# Talking to a Strand: A Nanobody on the PEP-Utilising Enzyme C-Terminal Domain-Containing Protein from *Listeria booriae*

Target, the PEP-utilising enzyme C-terminal domain-containing protein: MRSFEGLLDVAQNLTAAYKLNKEREDLVSKVGSKIKEAAACGKDRIHLCGDLQTRVIDMNLTPELANEGFKMMAFVDSIEISWAKK

Starting nanobody and first reference, numbered sequentially along its chain: QVQLQESGGGLVQAGGSLTLSCAVSGLTFSRYHMGWFRQAPGKEREFVAAIYALDDDTYYTDSVKGRFTISRDNAKNTVFLQMNSLKPEDTAVYYCAAVDYLGIMSTTGKGGYYYWGQGTQVTVSS

Predicted complex (target, then binder):
């Protein structure tokens, strides 16, 4: 028989982890949609500005994009994400 | 311990050429994006050029396009900056910088790059 000792912290931590993960998944989906929309219009890059730029950095999406082969460059007010062929 | 050591700076007349080198130790060089920055007296550090890890693609600030060429030699753990048609406004301390291939390169002097060299002085006389 397990006691309830520590269960409040566990439950609160699981809920917090779920919310953070959902926030990250929503950001990934939004960036992915922007990439797909630009590619469908014949573009080979996008610029993320403002809140999107900040969230992409804060949620640590840049290593995942780099690992998939996207090239990125940070400018003063934007991040460029490129899938142009060399 | 990671070290970035620039060399090749000096005094040159306008229109002349210099090659800067940055020798890198203490990391797996081929897995690092490399960049060159410069800082003139009384000015903020500014981006000059960058070269991507893996595919060696390059990016240049507008004022140096066609005059400067960044390159790398992974066997020598060295990044180069070939500077041609030098102008007095190119006078600055030049720094090399590094960030791993999963990191993001930046055109600003803040953030992005984890390692910096101590700099080499380039002076272009009129």
């Amino acid at each position: 028989m397990r006691s309830f000792e520590g269960l409040l912290d566990v439950a609160q931590n699981l809920t917090a982890a779920y919310k953070l993960n959902k926030e990250r998944e929503d950001l990934v989906s939004k960036v992915g949609s922007k990439i797909k929309e630009a590619a469908a219009c014949g573009k080979d890059r996008i610029h993320l500005c403002g809140d999107l730029q900040t969230r992409v950095i804060d949620m640590n999406l840049t290593p995942e994009l780099a690992n998939e082969g996207f090239k990125m460059m940070a400018f003063v007010d934007s991040i460029e994400i490129s899938w142009a062929k060399k | 311990q990671v070290q970035l050591q620039e060399s090749g700076g000096g005094l040159v007349q306008a229109g002349g050429s210099l090659t800067l080198s940055c020798a890198v130790s203490g990391l797996t060089f081929s897995r690092y994006h490399m960049g060159w920055f410069r800082q003139a007296p009384g000015k903020e550090r500014e981006f000059v050029a960058a070269i991507y890890a893996l595919d060696d693609d390059t990016y240049y600030t507008d004022s140096v396009k066609g005059r400067f060429t960044i390159s790398r030699d992974n066997a020598k753990n060295t990044v180069f900056l070939q500077m041609n048609s030098l102008k007095p406004e190119d006078t600055a301390v030049y720094y090399c910088a590094a960030v791993d291939y999963l990191g993001i390169m930046s055109t600003t002097g803040k953030g992005g790059y984890y390692y910096w060299g101590q700099g080499t002085q380039v002076t272009v006389s009129s």

The structures were all computed, and the binding verdicts were derived from those predicted interfaces; nothing here was measured.

## CDR2 and CDR3 along K71 to A74

The first candidate carried D55V, in the nanobody's CDR2. Predicted affinity fell, and the reference stayed as it was. D55 had formed a salt bridge with the target's K71, and it also packed against K86 and made a backbone hydrogen bond with it. For V55 the model gave no placement we could trust, so the new contacts are unknown. A likely reason is that valine has no charge to offer a lysine.

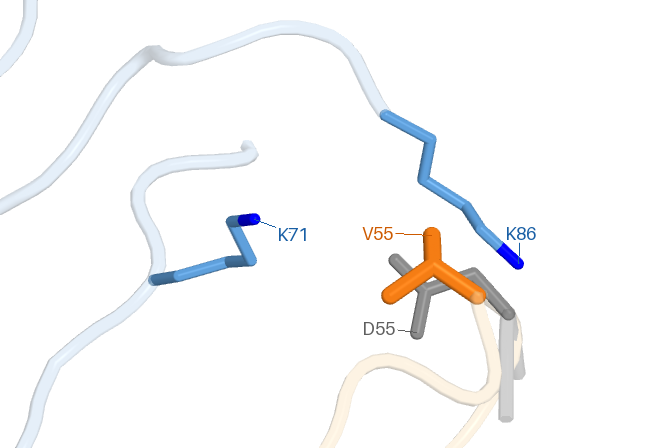
D55V in close-up, with the old side chain in gray, the new one in orange and the target's K71 and K86 in blue. These views use one predicted model apiece and draw its polar contacts as dashes; a bond that most other predictions lack is treated as absent in the text.

Next came S106V, in CDR3. Here too predicted affinity fell, and the mutation was not kept. S106 had only grazed the target's M73 and A74, and V106 grazed the same two residues. The contacts did not explain the drop.

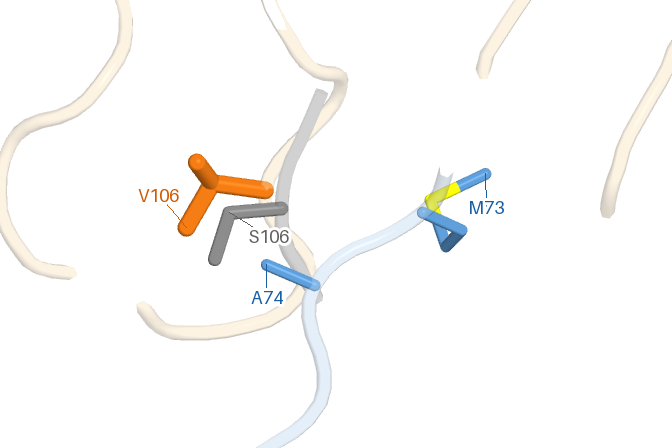
S106V in close-up, beside the target's M73 and A74.

Another candidate returned to position 55 with D55S. Its predicted affinity was lower than the reference's, so the aspartate remained. Serine is polar but neutral, and it too lacked a reliable modelled position. Together with D55V, this suggested that polarity alone could not stand in for the negative charge facing K71.

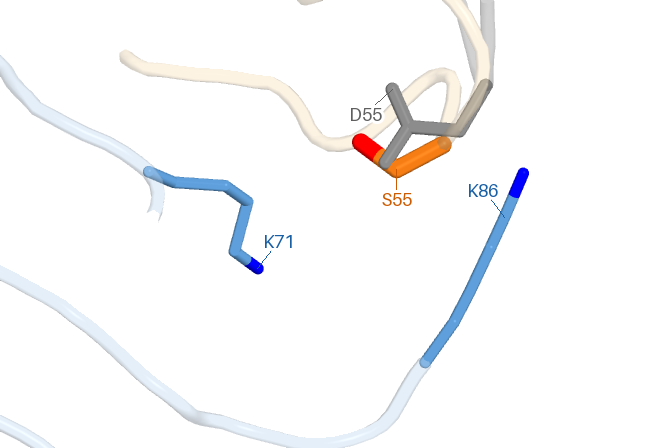
D55S in close-up, with the target's K71 and K86.

Then M105V, in CDR3. Predicted affinity rose, and this candidate became the reference. M105 had packed on the target's M73 and paired backbone to backbone with A74. V105 kept both contacts and added a backbone hydrogen bond with M72. Around it, the binder's Y52 now also packed on M73, I104 on T62 and T108 on F75. Perhaps the smaller side chain let the loop settle closer to the target.

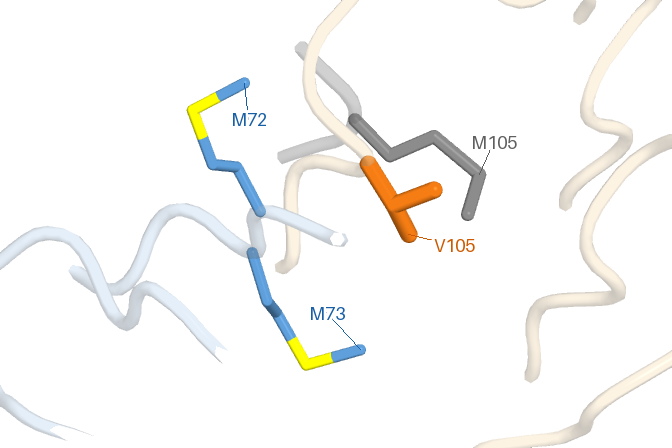
M105V in close-up, with the target's M72 and M73.

## CDR2 from F75 across to K86

The next mutation was Y59W, in CDR2. Predicted affinity fell, and Y59 stayed. The tyrosine had packed on the target's M73 and F75, while W59 held only M73. Two CDR3 contacts went as well: T107 on M73, and T108 on F75. Tryptophan's larger ring system may simply have fitted this spot less well.

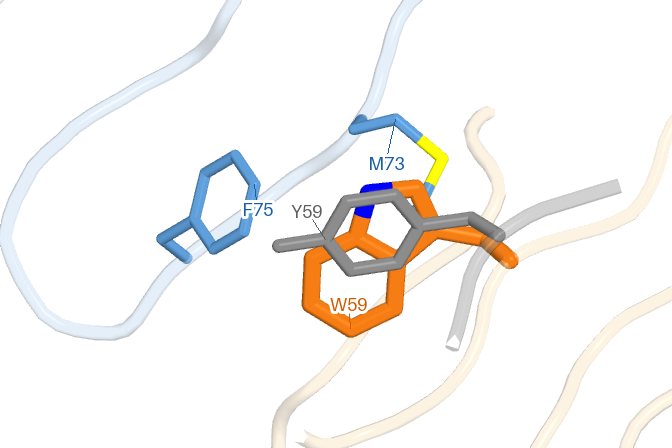
Y59W in close-up, with the target's M73 and F75.

D55E put a different acid at position 55. Predicted affinity fell again, and the reference was unchanged. This one is instructive, because E55 kept the salt bridge with the target's K71 and even gained a backbone hydrogen bond with K86. What it lost was the packing on K86, and V105 in CDR3 no longer packed on M73. Charge was evidently not the whole story, and glutamate's extra length is a plausible culprit.

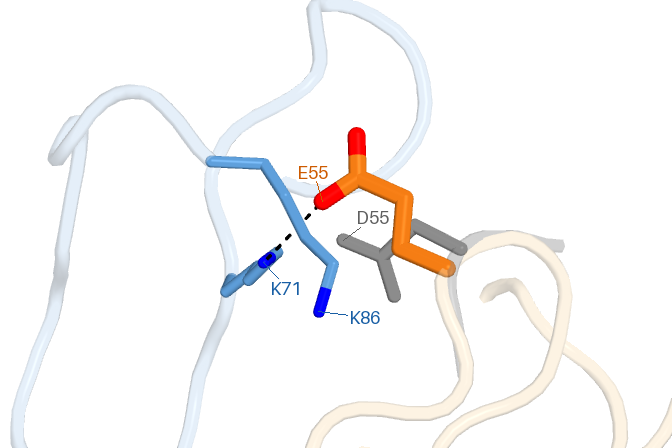
D55E in close-up, with the target's K71 and K86.

One candidate combined D55P/L102Y/V105Q/T107S, the first in CDR2 and the rest in CDR3. Predicted affinity fell sharply, and none of the four was carried forward. In the reference, D55 bridged to the target's K71, L102 packed on A66 and N67, V105 paired with the backbone of M72 and A74, and T107 bonded to A74 while packing on M73 and F75. None of the replacements had a dependable pose. Losing the acid beside K71 may have contributed, but the four changes cannot be separated.

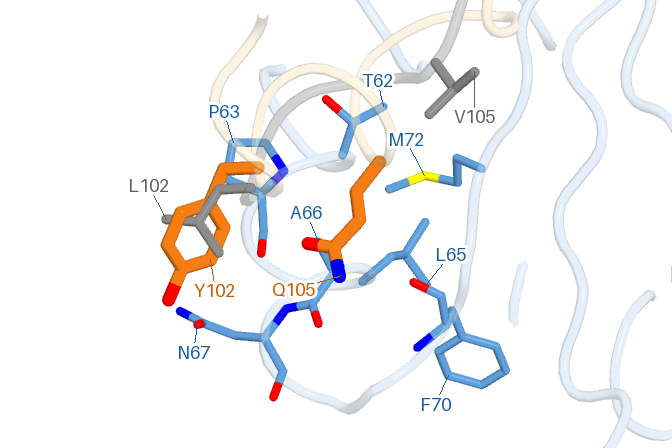
L102Y and V105Q from the combined candidate, laid onto the earlier design's pose, near the target's T62, P63, L65, A66, N67, F70 and M72.

Y52F, in CDR2, removed a single hydroxyl. Predicted affinity rose, and F52 entered the reference. Y52 had packed on the target's K71 and M73, and its side chain had made a hydrogen bond with the backbone of M72. F52 kept the packing and lost that bond, while the binder's T107 let go of M73. On paper these are only losses, so the contacts did not account for the gain.

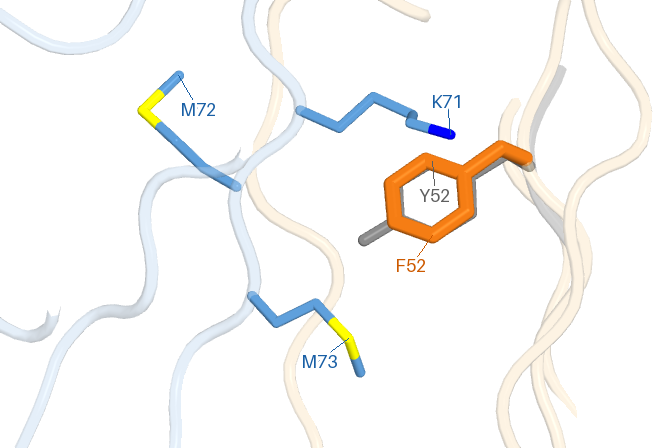
Y52F in close-up, with the target's K71, M72 and M73.

## Around M73 and the helix beside it

The following candidate joined Y59R/I104P/G112A/Y113D, with position 59 in CDR2 and the others in CDR3. Predicted affinity rose, and all four mutations were carried forward. R59 still packed on the target's M73, though it sat near two like charges, R45 and K71, and no longer touched F75. P104 kept the target's T62, M72 and A74 but gave up M73. Positions 112 and 113 had no steady contact before or after.

Elsewhere, the binder's framework residue F47 began packing on M73, F52 stopped doing so, and L102 lost A66 and N67. That mixed ledger did not explain the improvement, and no single mutation can claim it.

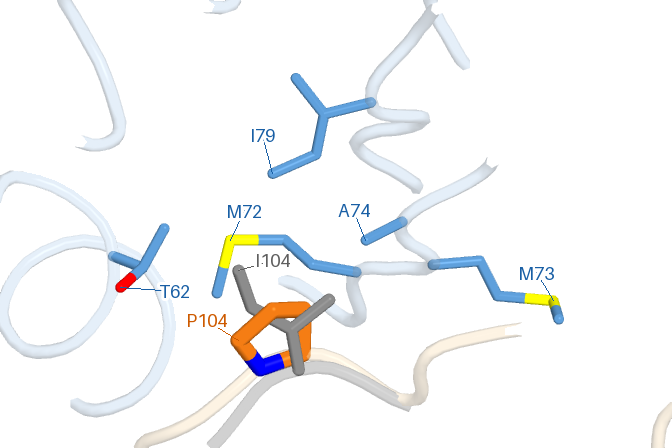
I104P in close-up, with the target's T62, M72, M73, A74 and I79.

F52W/D57R/L102T/V105N came as another group, two in CDR2 and two in CDR3. Predicted affinity dropped a long way, and the reference held. There, F52 packed on the target's K71, D57 made a salt bridge with K71 and packed on both K71 and K86, L102 packed on P63, and V105 paired with the backbone of M72 and A74. The model placed none of the four newcomers with confidence. Putting arginine where an acid had faced two lysines probably invited repulsion, though its share of the damage is unknown.

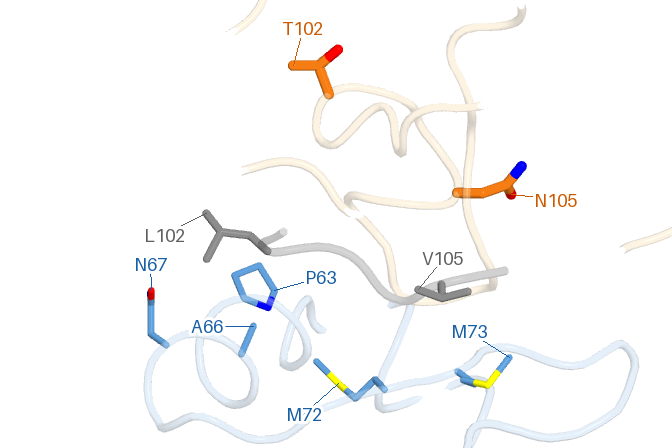
L102T and V105N, laid onto the earlier design's pose, near the target's P63, A66, N67, M72 and M73.

F52Y then put the hydroxyl back. Predicted affinity held about level, and F52 stayed in the reference. Y52 packed on the target's K71 and M72 and recovered its side-chain hydrogen bond with the M72 backbone. The binder's R59 also formed a salt bridge with E80, P104 reached I79, and T107 packed on M73. So a richer set of contacts brought no predicted advantage, and nothing in the contacts says why.

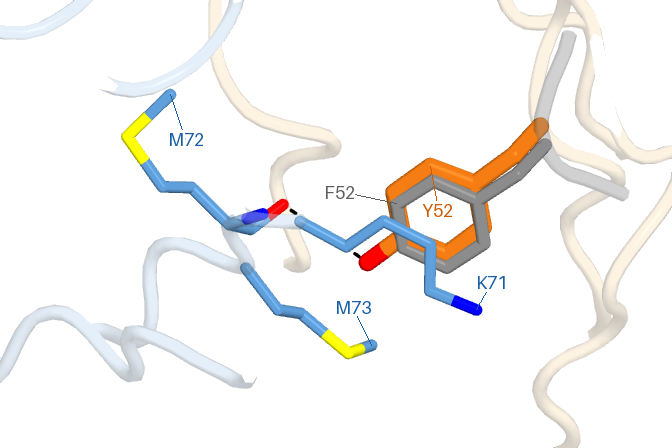
F52Y in close-up, with the target's K71, M72 and M73.

A further group was D57E/L102Y/P104F/S106F. Predicted affinity fell steeply, and the reference did not change. Yet contacts multiplied: Y102 packed on the target's P63, A66 and N67, F104 spread over I57, T62, M72, M73, A74 and I79, and F106 packed on A74. E57 kept its salt bridge with K71 but lost its packing on K71 and K86. Three bulky rings in one loop may have come at a cost the contacts don't reveal, but the group cannot be untangled.

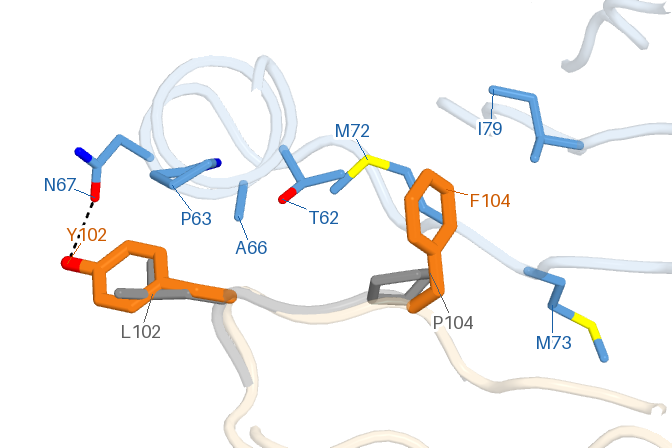
P104F and L102Y in close-up, with the target's T62, P63, A66, N67, M72, M73 and I79.

## Between K86 and A74

D55N tested position 55 with a side chain of almost the same size. Predicted affinity fell sharply, and D55 was retained. The aspartate's salt bridge with the target's K71 and its backbone hydrogen bond with K86 both vanished, leaving N55 in only glancing contact with the two lysines. A new salt bridge between the binder's R59 and the target's E80 did not make up for it. With size nearly constant, the lost charge is the natural suspect.

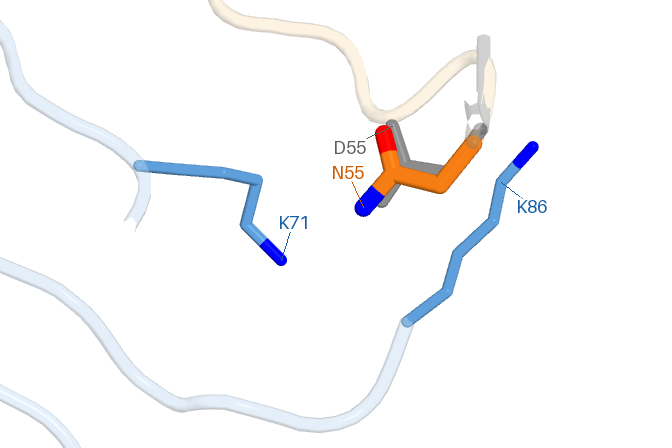
D55N in close-up, with the target's K71 and K86.

T107A moved to CDR3. Predicted affinity fell, and T107 stayed. A107 kept the backbone pairing with the target's A74 and the packing on F75, but alanine has no hydroxyl, so the side-chain hydrogen bond with the A74 backbone was gone. That loss is the simplest explanation. In CDR2, D55 also exchanged its backbone bond with K86 for packing.

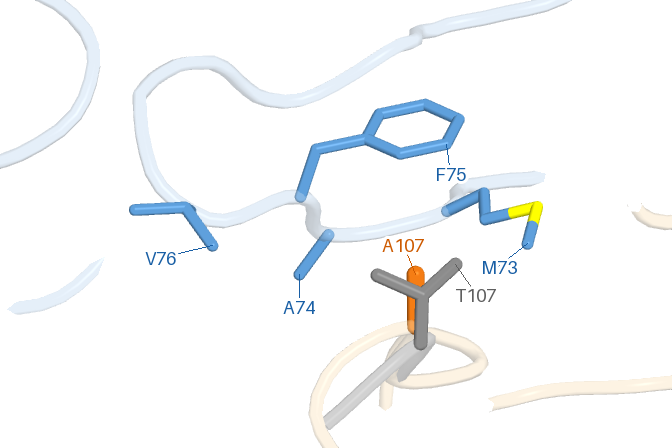
T107A in close-up, with the target's M73, A74, F75 and V76.

D57L, in CDR2, also lowered predicted affinity, and the reference kept its aspartate. L57 still packed on the target's K71 and K86, but the salt bridge with K71 was gone. Greasy contact apparently did not replace charge here.

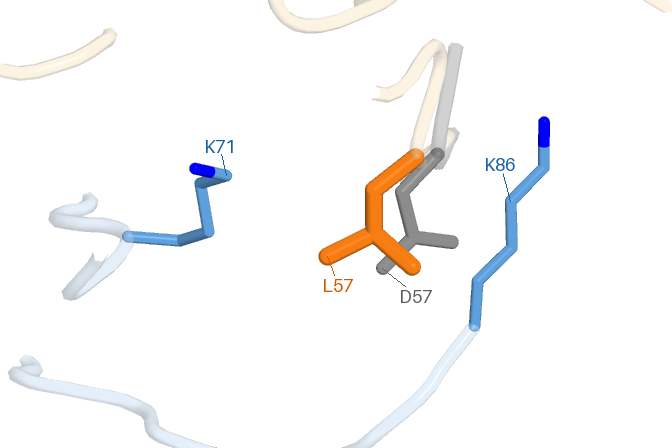
D57L in close-up, with the target's K71 and K86.

P104L, in CDR3, was another candidate whose predicted affinity fell, so P104 remained. L104 gained the target's I79 but lost T62. Nearby, L102 shifted from P63 to A66, V105 lost its backbone bond with M72, and D55 lost its own with K86. Leucine, more flexible than proline, may have unsettled the loop.

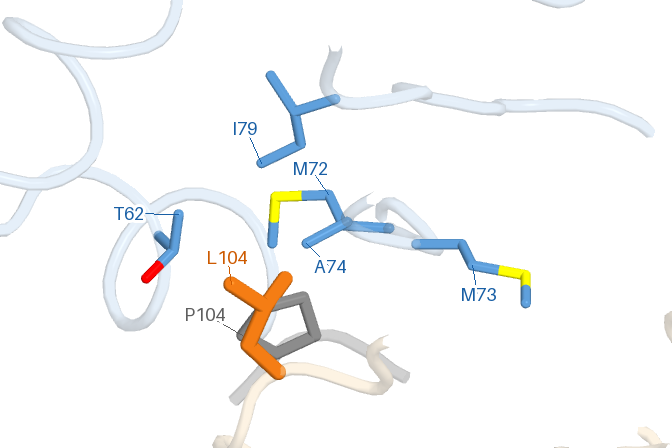
P104L in close-up, with the target's T62, M72, M73, A74 and I79.

The final reference therefore carried M105V, Y52F and Y59R/I104P/G112A/Y113D, with predicted affinity far above the starting design's.

Final design: QVQLQESGGGLVQAGGSLTLSCAVSGLTFSRYHMGWFRQAPGKEREFVAAIFALDDDTRYTDSVKGRFTISRDNAKNTVFLQMNSLKPEDTAVYYCAAVDYLGPVSTTGKGADYYWGQGTQVTVSS

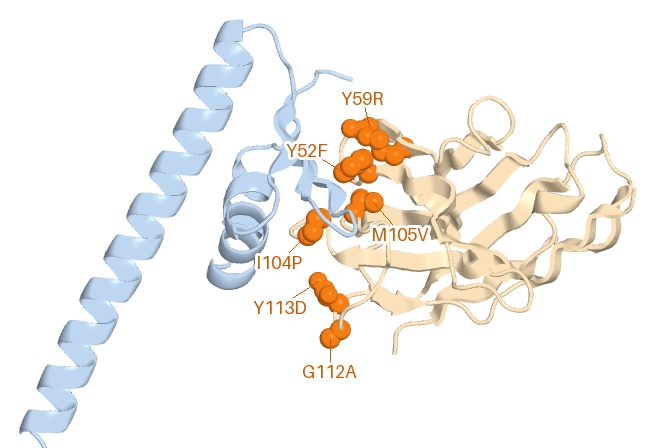
The whole final complex, with the target in pale blue, the binder in pale orange and the side chains that differ from the start as orange spheres.

## What this target wants from a binder

The predictions favor two acids in CDR2 facing the target's K71 and K86. At 55, aspartate outdid valine, serine, asparagine and even glutamate, so both charge and length seem to matter. At 57, aspartate beat leucine; glutamate and arginine were tried only within groups that fared badly.

Position 52 suits a phenylalanine or tyrosine over K71, with little to choose between them in the final setting. At 59, tryptophan did worse than tyrosine, while arginine arrived in a successful group and remains unproven alone.

In CDR3, the predictions favor valine over methionine at 105, where the backbone pairs with M72 and A74, and a threonine at 107, whose hydroxyl reaches the A74 backbone. Proline at 104 was preferred to leucine, though its advantage over the original isoleucine was never isolated. Serine at 106 was better left alone than changed to valine. L102 touches the helix, but its replacements came only in groups, so its own worth is open.

What to avoid, on these predictions, is neutralizing the acids near the lysines, or judging a design by its number of contacts. The salt bridge between R59 and E80 appeared in several candidates, and none of them surpassed the reference.